# Fitting a minibinder to a hemerythrin-like domain

How can one small protein cover a greasy surface while satisfying the polar groups around it? This site, on a hemerythrin-like domain-containing protein from unclassified Nitrospirota, posed that problem: aromatic and aliphatic side chains lay among positive charges, beside a serine-bearing loop. Nobody measured binding here; every structure and outcome came from a computational prediction.

The target was: MSAQIQWNDVLASGSSDIDTQHKELFQRINSLLATFDKGSFDRQEVSKVIQFLAEYVVFHFGNEENYMTKYGYSSTSQHKAQHEQFVKTFGKLKERMMLEGVNPQLAEETRQLVVDWLINHIKYSDRALGMFLKLKM

The 83-residue starting binder was: MKELFKELRKLLSKKKLSKKDLKKIKKIVIELLKKEDKGSPKYQILYMIAREIKAESKKGYSSPFIDFIREVLEVIVKEYLSQ

A model of the two together, with the target as the first chain:
Amino acid sequence: MSAQIQWNDVLASGSSDIDTQHKELFQRINSLLATFDKGSFDRQEVSKVIQFLAEYVVFHFGNEENYMTKYGYSSTSQHKAQHEQFVKTFGKLKERMMLEGVNPQLAEETRQLVVDWLINHIKYSDRALGMFLKLKM
Amino acid sequence: MKELFKELRKLLSKKKLSKKDLKKIKKIVIELLKKEDKGSPKYQILYMIAREIKAESKKGYSSPFIDFIREVLEVIVKEYLSQ
Repeated sequence: MSAQIQWNDVLASGSSDIDTQHKELFQRINSLLATFDKGSFDRQEVSKVIQFLAEYVVFHFGNEENYMTKYGYSSTSQHKAQHEQFVKTFGKLKERMMLEGVNPQLAEETRQLVVDWLINHIKYSDRALGMFLKLKM
Repeated sequence: MKELFKELRKLLSKKKLSKKDLKKIKKIVIELLKKEDKGSPKYQILYMIAREIKAESKKGYSSPFIDFIREVLEVIVKEYLSQ
């Protein structure tokens, strides 16, 4: 069994709203990783769990973008570009799963995107946003 | 106080920040902490920045880490200069 992602307070943005959403993202990421660890790659189960994660990612990014617009965050363009790149890349991985099914390589690409990229985004970009909001709110 | 923020802004304007630059930034942040109200959000942010620069120095500063430091400090500099 691969290790589940654990929330760590060093990732805290300082915004309780954003931090609550990050904890929910961790739960949904762990649900996806659990489907990959089964080894069978049940197409219906993986598709359902991926959609569940994708919907929350869009919601979370939208919430952050609303904060950035409301308070005039100077790095809004850069932050939104990161969101757009993730959505584009994740969307292509979903499409490949629908056309080709899930295989070990595609599962690993998705794991790297979801675990490595998104966690890094939370650790750096979202913490910077949270600190900005602390100064503005 | 103003000279510290001007020096900080100068460092942050560089295209690439070296390890040497991050050490200079940390020194400036420490000087700012001596002047900032310990109860303020700005103090808390600056304190965290100084701690993280120190902690990351052993690993070398990754590009995402450097971008984070730049982004947070640019907000603080802009807020100070807009007053």

Its third and fourth helices faced the target's helical stretch from Tyr124 to Leu135 and the loop around Ser74. Every replacement was made in the binder, and each candidate was compared with the template, the best design up to that point.

## Valine 29 to alanine, proline 64 to asparagine, valine 75 to aspartate

The predicted effect was positive, and this candidate became the template. On helix 4, Asp75 kept valine's contact with the target's Phe132 and added hydrogen bonds to Ser74, including its backbone. Asn64 lay against the target's Tyr124 as proline had, and position 29 stayed outside the interface. The new bonds may have outweighed losses elsewhere: binder Glu71 stopped bonding to Tyr73 and Ser75, and binder Phe68 left Met131.

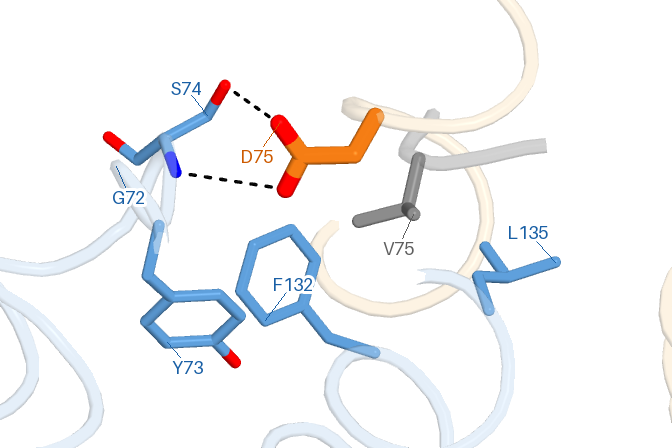
Valine 75 to aspartate near the target's Ser74 and Phe132, with the old side chain gray, the new orange and target residues blue. Each close-up shows one of several predicted models, with close polar atoms joined by dashes; the text goes by what most predictions agree on, which may be fewer bonds.

## Lysine 42 to arginine

This was expected to hurt badly. Lysine, on helix 3, had grazed the target's Leu135; arginine found no lasting partner, while binder Glu79 reached that leucine. Such small differences did not explain the drop.

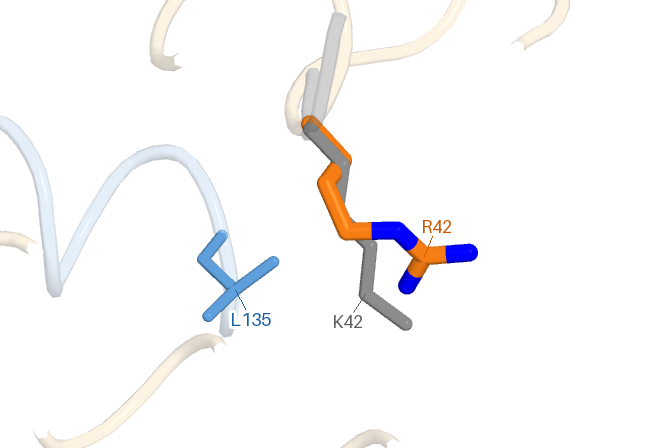
Lysine 42 to arginine near the target's Leu135.

## Glutamate 71 to glutamine

The modelled interface improved, giving us a new template. Both side chains rested on the target's Ser75. Since the glutamate had already lost its hydrogen bonds, a neutral amide was perhaps cheaper to shield from water.

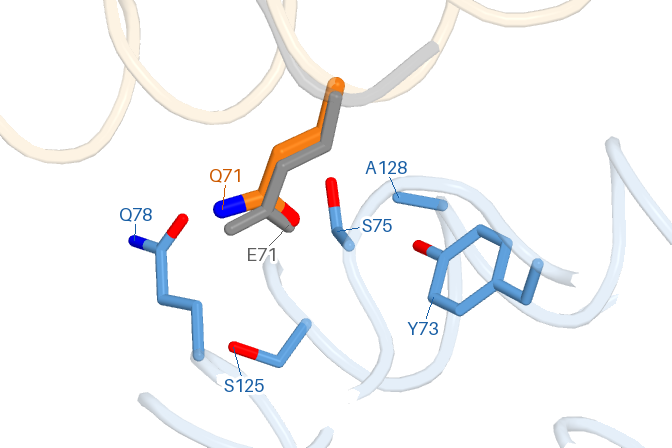
Glutamate 71 to glutamine near the target's Tyr73, Ser75 and Ala128.

## Methionine 48 to tryptophan, phenylalanine 68 to glutamate, aspartate 75 to valine

This candidate was far inferior by the score, and could not be placed reliably. Methionine had covered the target's Met131, phenylalanine had spanned Tyr124, Arg127 and Ala128, and aspartate had bonded to Ser74. Added bulk, a charge in the central patch or lost hydrogen bonds could each have been responsible.

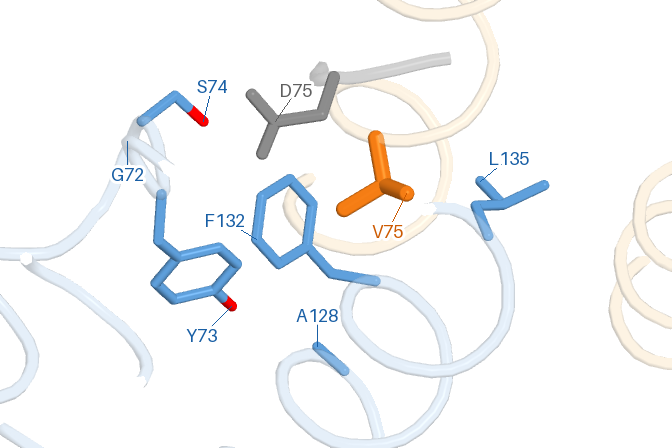
Aspartate 75 to valine near the target's Ser74 and Phe132.

## Methionine 48 to lysine, glutamate 74 to lysine

Together these were expected to help, and both entered the template. Lys48 still lay on the target's Met131, despite approaching the like charge of Arg127. Lys74 settled against the target's Ser74, which glutamate had only brushed, and binder Ile45 and Ile76 gained contact with Leu135. Lysine's long hydrocarbon stem can supply packing, though neither replacement was tested alone.

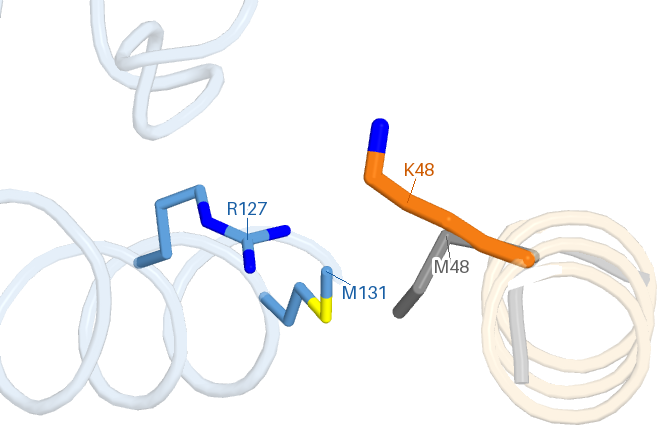
Methionine 48 to lysine near the target's Arg127 and Met131.

## Lysine 48 to glutamate, lysine 59 to tyrosine, asparagine 64 to aspartate

The modelled interface deteriorated sharply, and the binder shifted. Glu48 left the target's Met131 to bond with Ser74 and Ser75, while Asp64 traded Tyr124 for a salt bridge with Lys134. Position 59 stayed out of contact. The new bonds apparently failed to repay the disruption, which included binder Lys74 and Asp75 losing contacts with the loop.

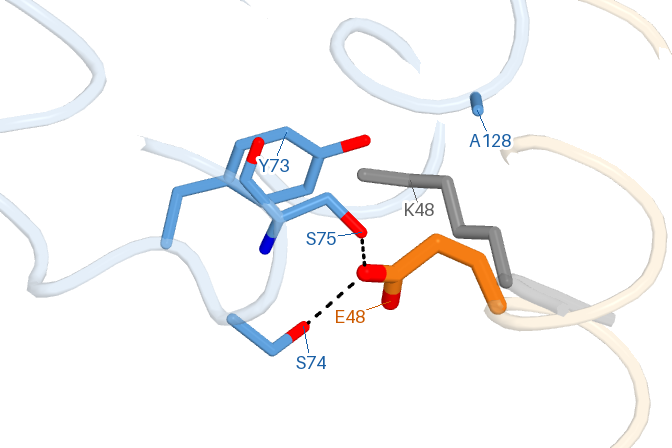
Lysine 48 to glutamate, with the binders overlaid, near the target's Tyr73, Ser74 and Ser75.

## Asparagine 64 to serine, phenylalanine 65 to tyrosine, isoleucine 76 to aspartate

The predicted effect was strongly negative, with no trustworthy binding arrangement. Binder positions 64 and 65 had rested on the target's Tyr124, and Ile76 on Leu135. A carboxylate facing leucine was a plausible cause, but could not be singled out.

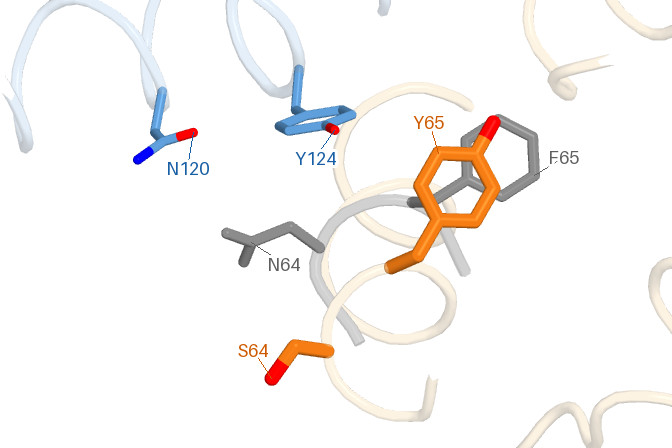
Asparagine 64 to serine and phenylalanine 65 to tyrosine, overlaid on the template near the target's Asn120 and Tyr124.

## Phenylalanine 65 to aspartate

This candidate was inferior by the score. Phenylalanine had leaned on the target's Tyr124, which the short, charged aspartate hardly reached. That ring seemed to want a broad nonpolar partner.

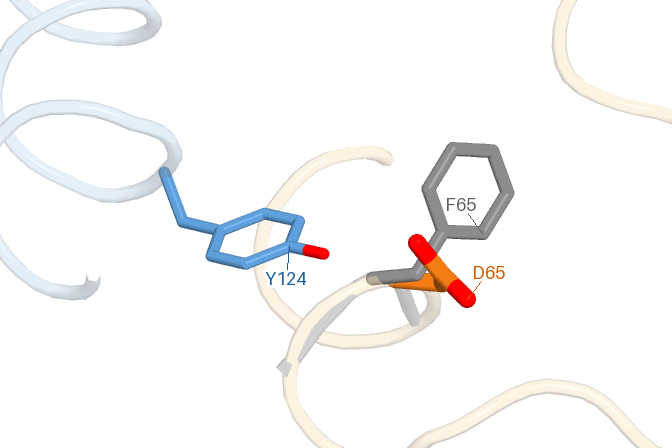
Phenylalanine 65 to aspartate near the target's Tyr124.

## Leucine 11 to valine, asparagine 64 to aspartate

The predicted effect was negligible, so the template stayed. Position 11, on helix 1, lay outside the interface. Asp64 kept the target's Tyr124 and added a hydrogen bond to Asn120, while binder Ile45 and Ile76 slipped off Leu135. Aspartate itself thus appeared tolerable here.

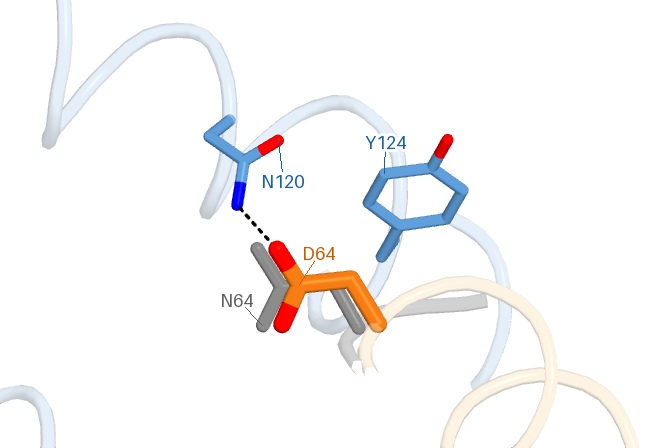
Asparagine 64 to aspartate near the target's Asn120 and Tyr124.

## Glutamate 52 to arginine

Reversing this charge was expected to hurt greatly. Glutamate, on helix 3, had formed a salt bridge with the target's Arg127; arginine put two positive groups together. Binder Ile45 and Ile76 also left Leu135, but the previous candidate had tolerated that, pointing to the charge.

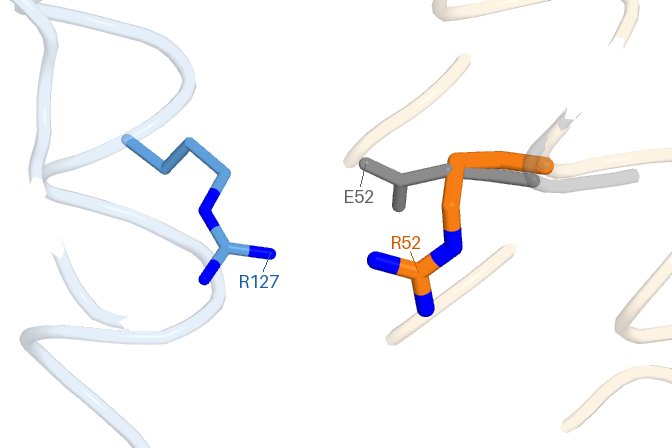
Glutamate 52 to arginine near the target's Arg127.

## Lysine 48 to leucine, aspartate 75 to asparagine

Here the modelled interface deteriorated badly. Leu48 stayed on the target's Met131 and removed the like-charge pairing with Arg127. Asn75, however, kept only Phe132 and lost the bonds to Ser74, which binder Lys74 also left. The loop may have needed the stronger hydrogen-bond acceptor that a carboxylate offers.

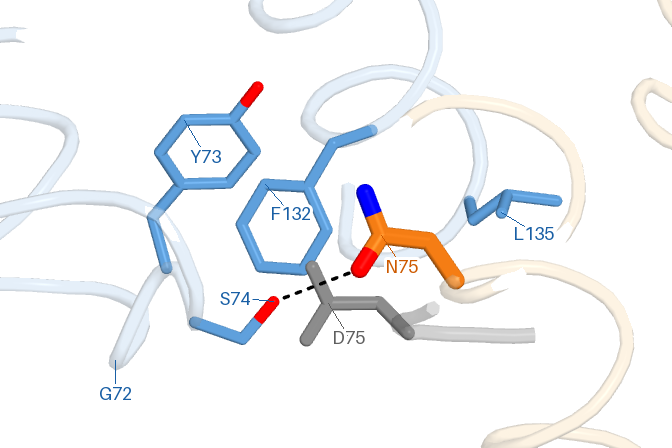
Aspartate 75 to asparagine near the target's Ser74 and Phe132.

## Isoleucine 76 to glutamate

By the score, this was far inferior. Glutamate still touched the target's Leu135, and binder Glu79 gained a salt bridge with Lys136. Contact alone was evidently insufficient: holding a charge against leucine probably cost too much hydration.

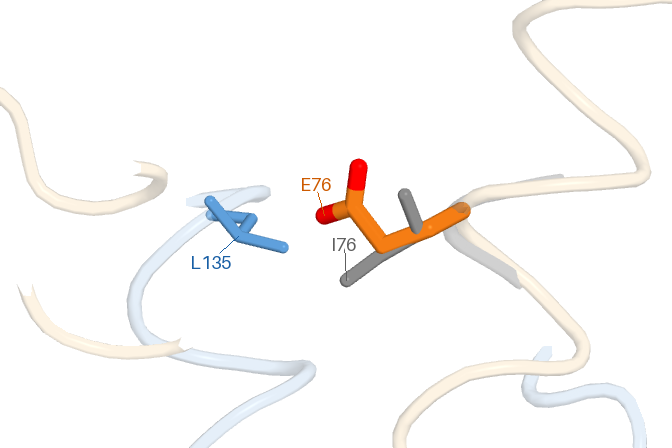
Isoleucine 76 to glutamate near the target's Leu135.

## Lysine 2 to arginine

The modelled interface was essentially as good as before, and the template was retained. Neither side chain, on helix 1, reached the target. Binder Ile45 and Ile76 lost Leu135 even with this remote replacement, suggesting that those contacts were loose.

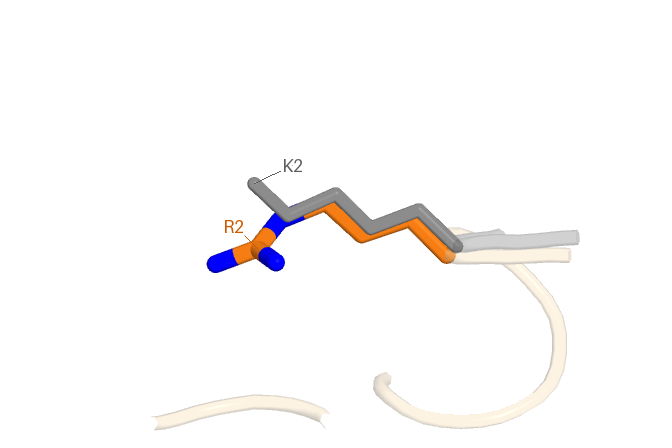
Lysine 2 to arginine, with no target residue near enough to draw.

## Proline 41 to tryptophan, glutamate 52 to tyrosine, lysine 78 to asparagine

The predicted effect was heavily negative. Trp41 lay against the target's Lys134, which proline had only skimmed, and Asn78 lost a faint contact with Ser74. Tyr52 reached Met131 but gave up the salt bridge to Arg127, plausibly the costliest change.

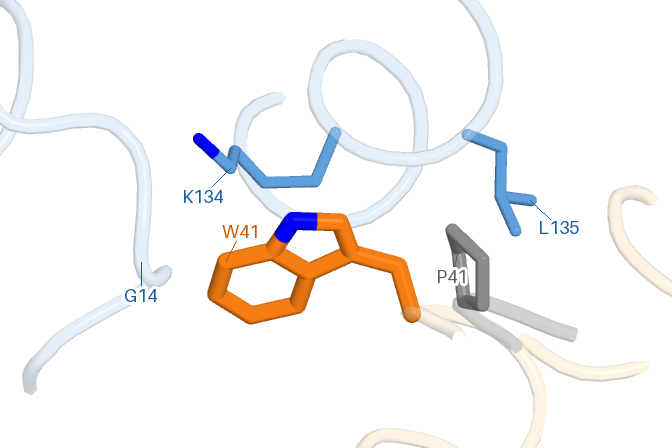
Proline 41 to tryptophan near the target's Lys134 and Leu135.

## Lysine 42 to arginine, on the current template

This time the replacement was expected to make little difference, and it was not kept. Both side chains grazed the target's Leu135, while binder Ile76 lost it. The contacts did not explain why the same replacement had fared so much worse on an earlier template.

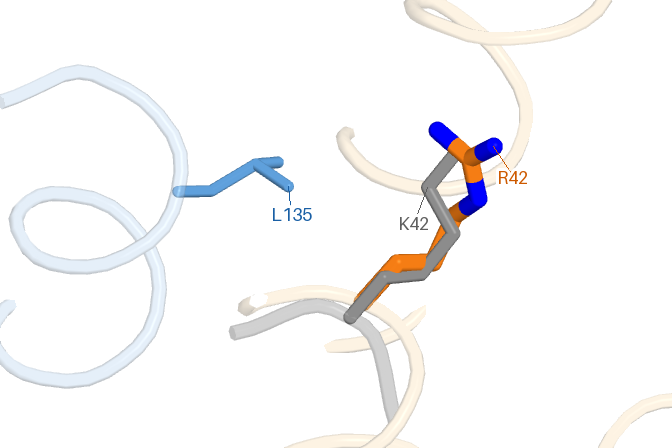
Lysine 42 to arginine beside the target's Leu135.

## Glutamate 52 to asparagine, valine 72 to glutamate, lysine 74 to glutamate

These were expected to hurt severely, and the prediction gave no dependable complex. The candidate removed the charge that paired with the target's Arg127, put a carboxylate where valine had met Ala128 and Met131, and reversed the charge beside Ser74. Any of these might have contributed.

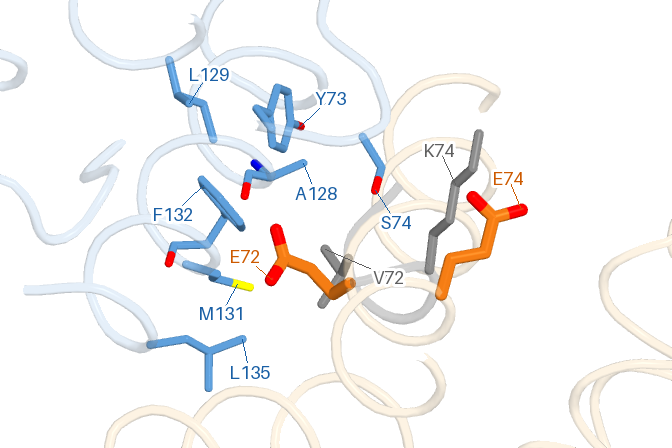
Valine 72 to glutamate and lysine 74 to glutamate, overlaid on the template near the target's Ser74, Ala128 and Met131.

## Phenylalanine 65 to tryptophan, isoleucine 76 to glutamine, lysine 78 to arginine

The modelled interface deteriorated greatly as the binder moved. Trp65 kept the target's Tyr124, and Arg78 brushed Ser74 as lysine had, but Gln76 scarcely reached Leu135. Binder Lys74 and Asp75 lost loop contacts. The larger ring or the polar amide may have unsettled helix 4.

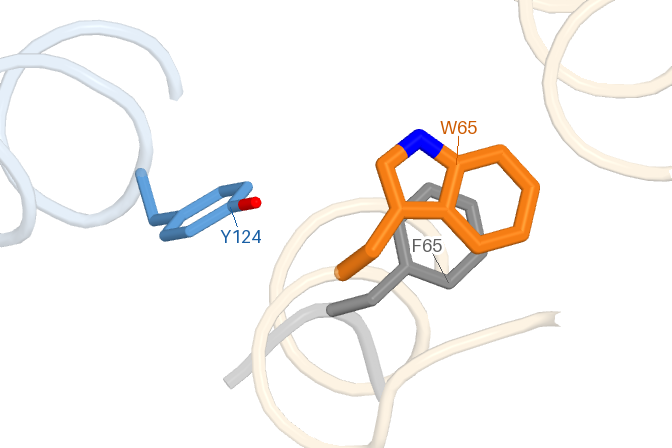
Phenylalanine 65 to tryptophan near the target's Tyr124.

## Phenylalanine 68 to serine, lysine 74 to arginine, aspartate 75 to tryptophan

Far inferior by the score, this candidate had no convincing placement. Serine removed the ring that had covered the target's Tyr124, Arg127, Ala128 and Met131. Arginine and tryptophan added bulk beside Ser74, probably sacrificing aspartate's hydrogen bonds.

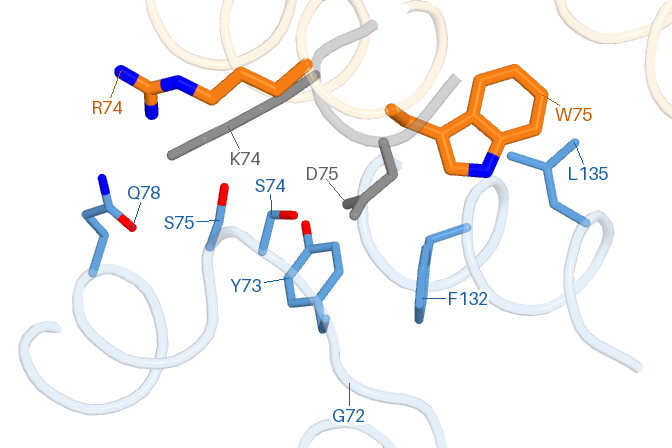
Lysine 74 to arginine and aspartate 75 to tryptophan, overlaid on the template near the target's Ser74 and Phe132.

## Phenylalanine 65 to isoleucine, phenylalanine 68 to leucine, valine 72 to tyrosine

The predicted effect was sharply negative, leaving the binder's position uncertain. Both rings against the target's Tyr124 became aliphatic, and a large ring replaced the valine over Ala128 and Met131. The surface stayed largely nonpolar, so shape presumably mattered too.

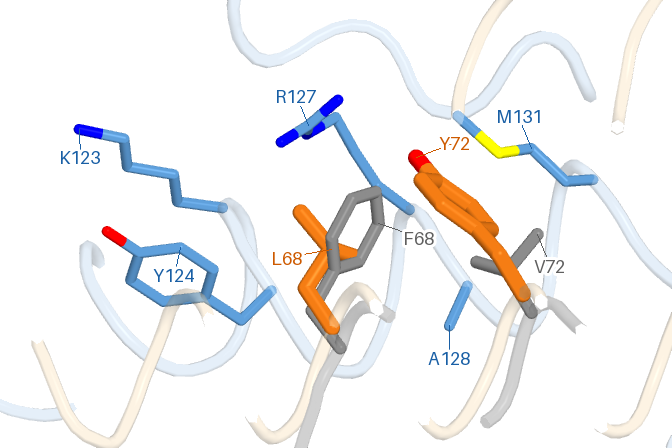
Phenylalanine 68 to leucine and valine 72 to tyrosine, overlaid on the template near the target's Tyr124, Ala128 and Met131.

## What the predictions favored

The best design carried Ala29, Lys48, Asn64, Gln71, Lys74 and Asp75. It was far superior to the start by the score, with a confidently predicted interface.

Its sequence was: MKELFKELRKLLSKKKLSKKDLKKIKKIAIELLKKEDKGSPKYQILYKIAREIKAESKKGYSSNFIDFIRQVLKDIVKEYLSQ

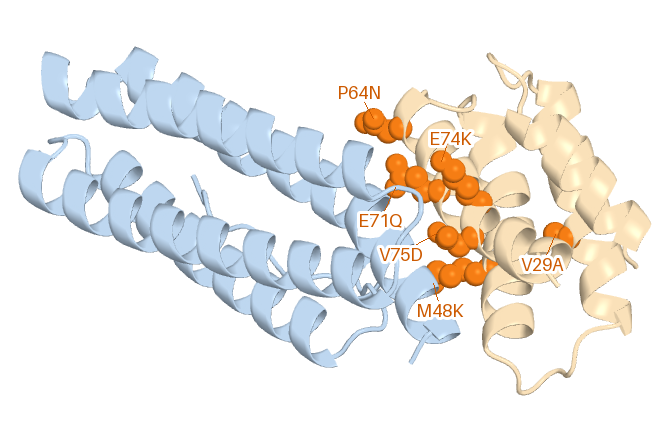
The final complex, with the target pale blue, the binder pale orange and side chains differing from the start as orange spheres.

The predictions favored a fitted nonpolar center: binder Phe65 and Phe68 against the target's Tyr124, compact Val72 over Ala128 and Met131, and Ile45 and Ile76 toward Leu135. The support for Phe68 and Val72 came only from combined replacements.

Around that center, they favored binder Glu52 opposite the target's Arg127, Asp75 bonding to Ser74, and neutral Gln71 on Ser75. Lysines at binder positions 48 and 74 were favored as a pair, and position 64 accepted asparagine or aspartate.

They argued against carboxylates at binder positions 65 and 76, positive charge at 52, and combinations that reshaped the center or loosened the hold on the serine loop. New contacts elsewhere did not make up for those changes.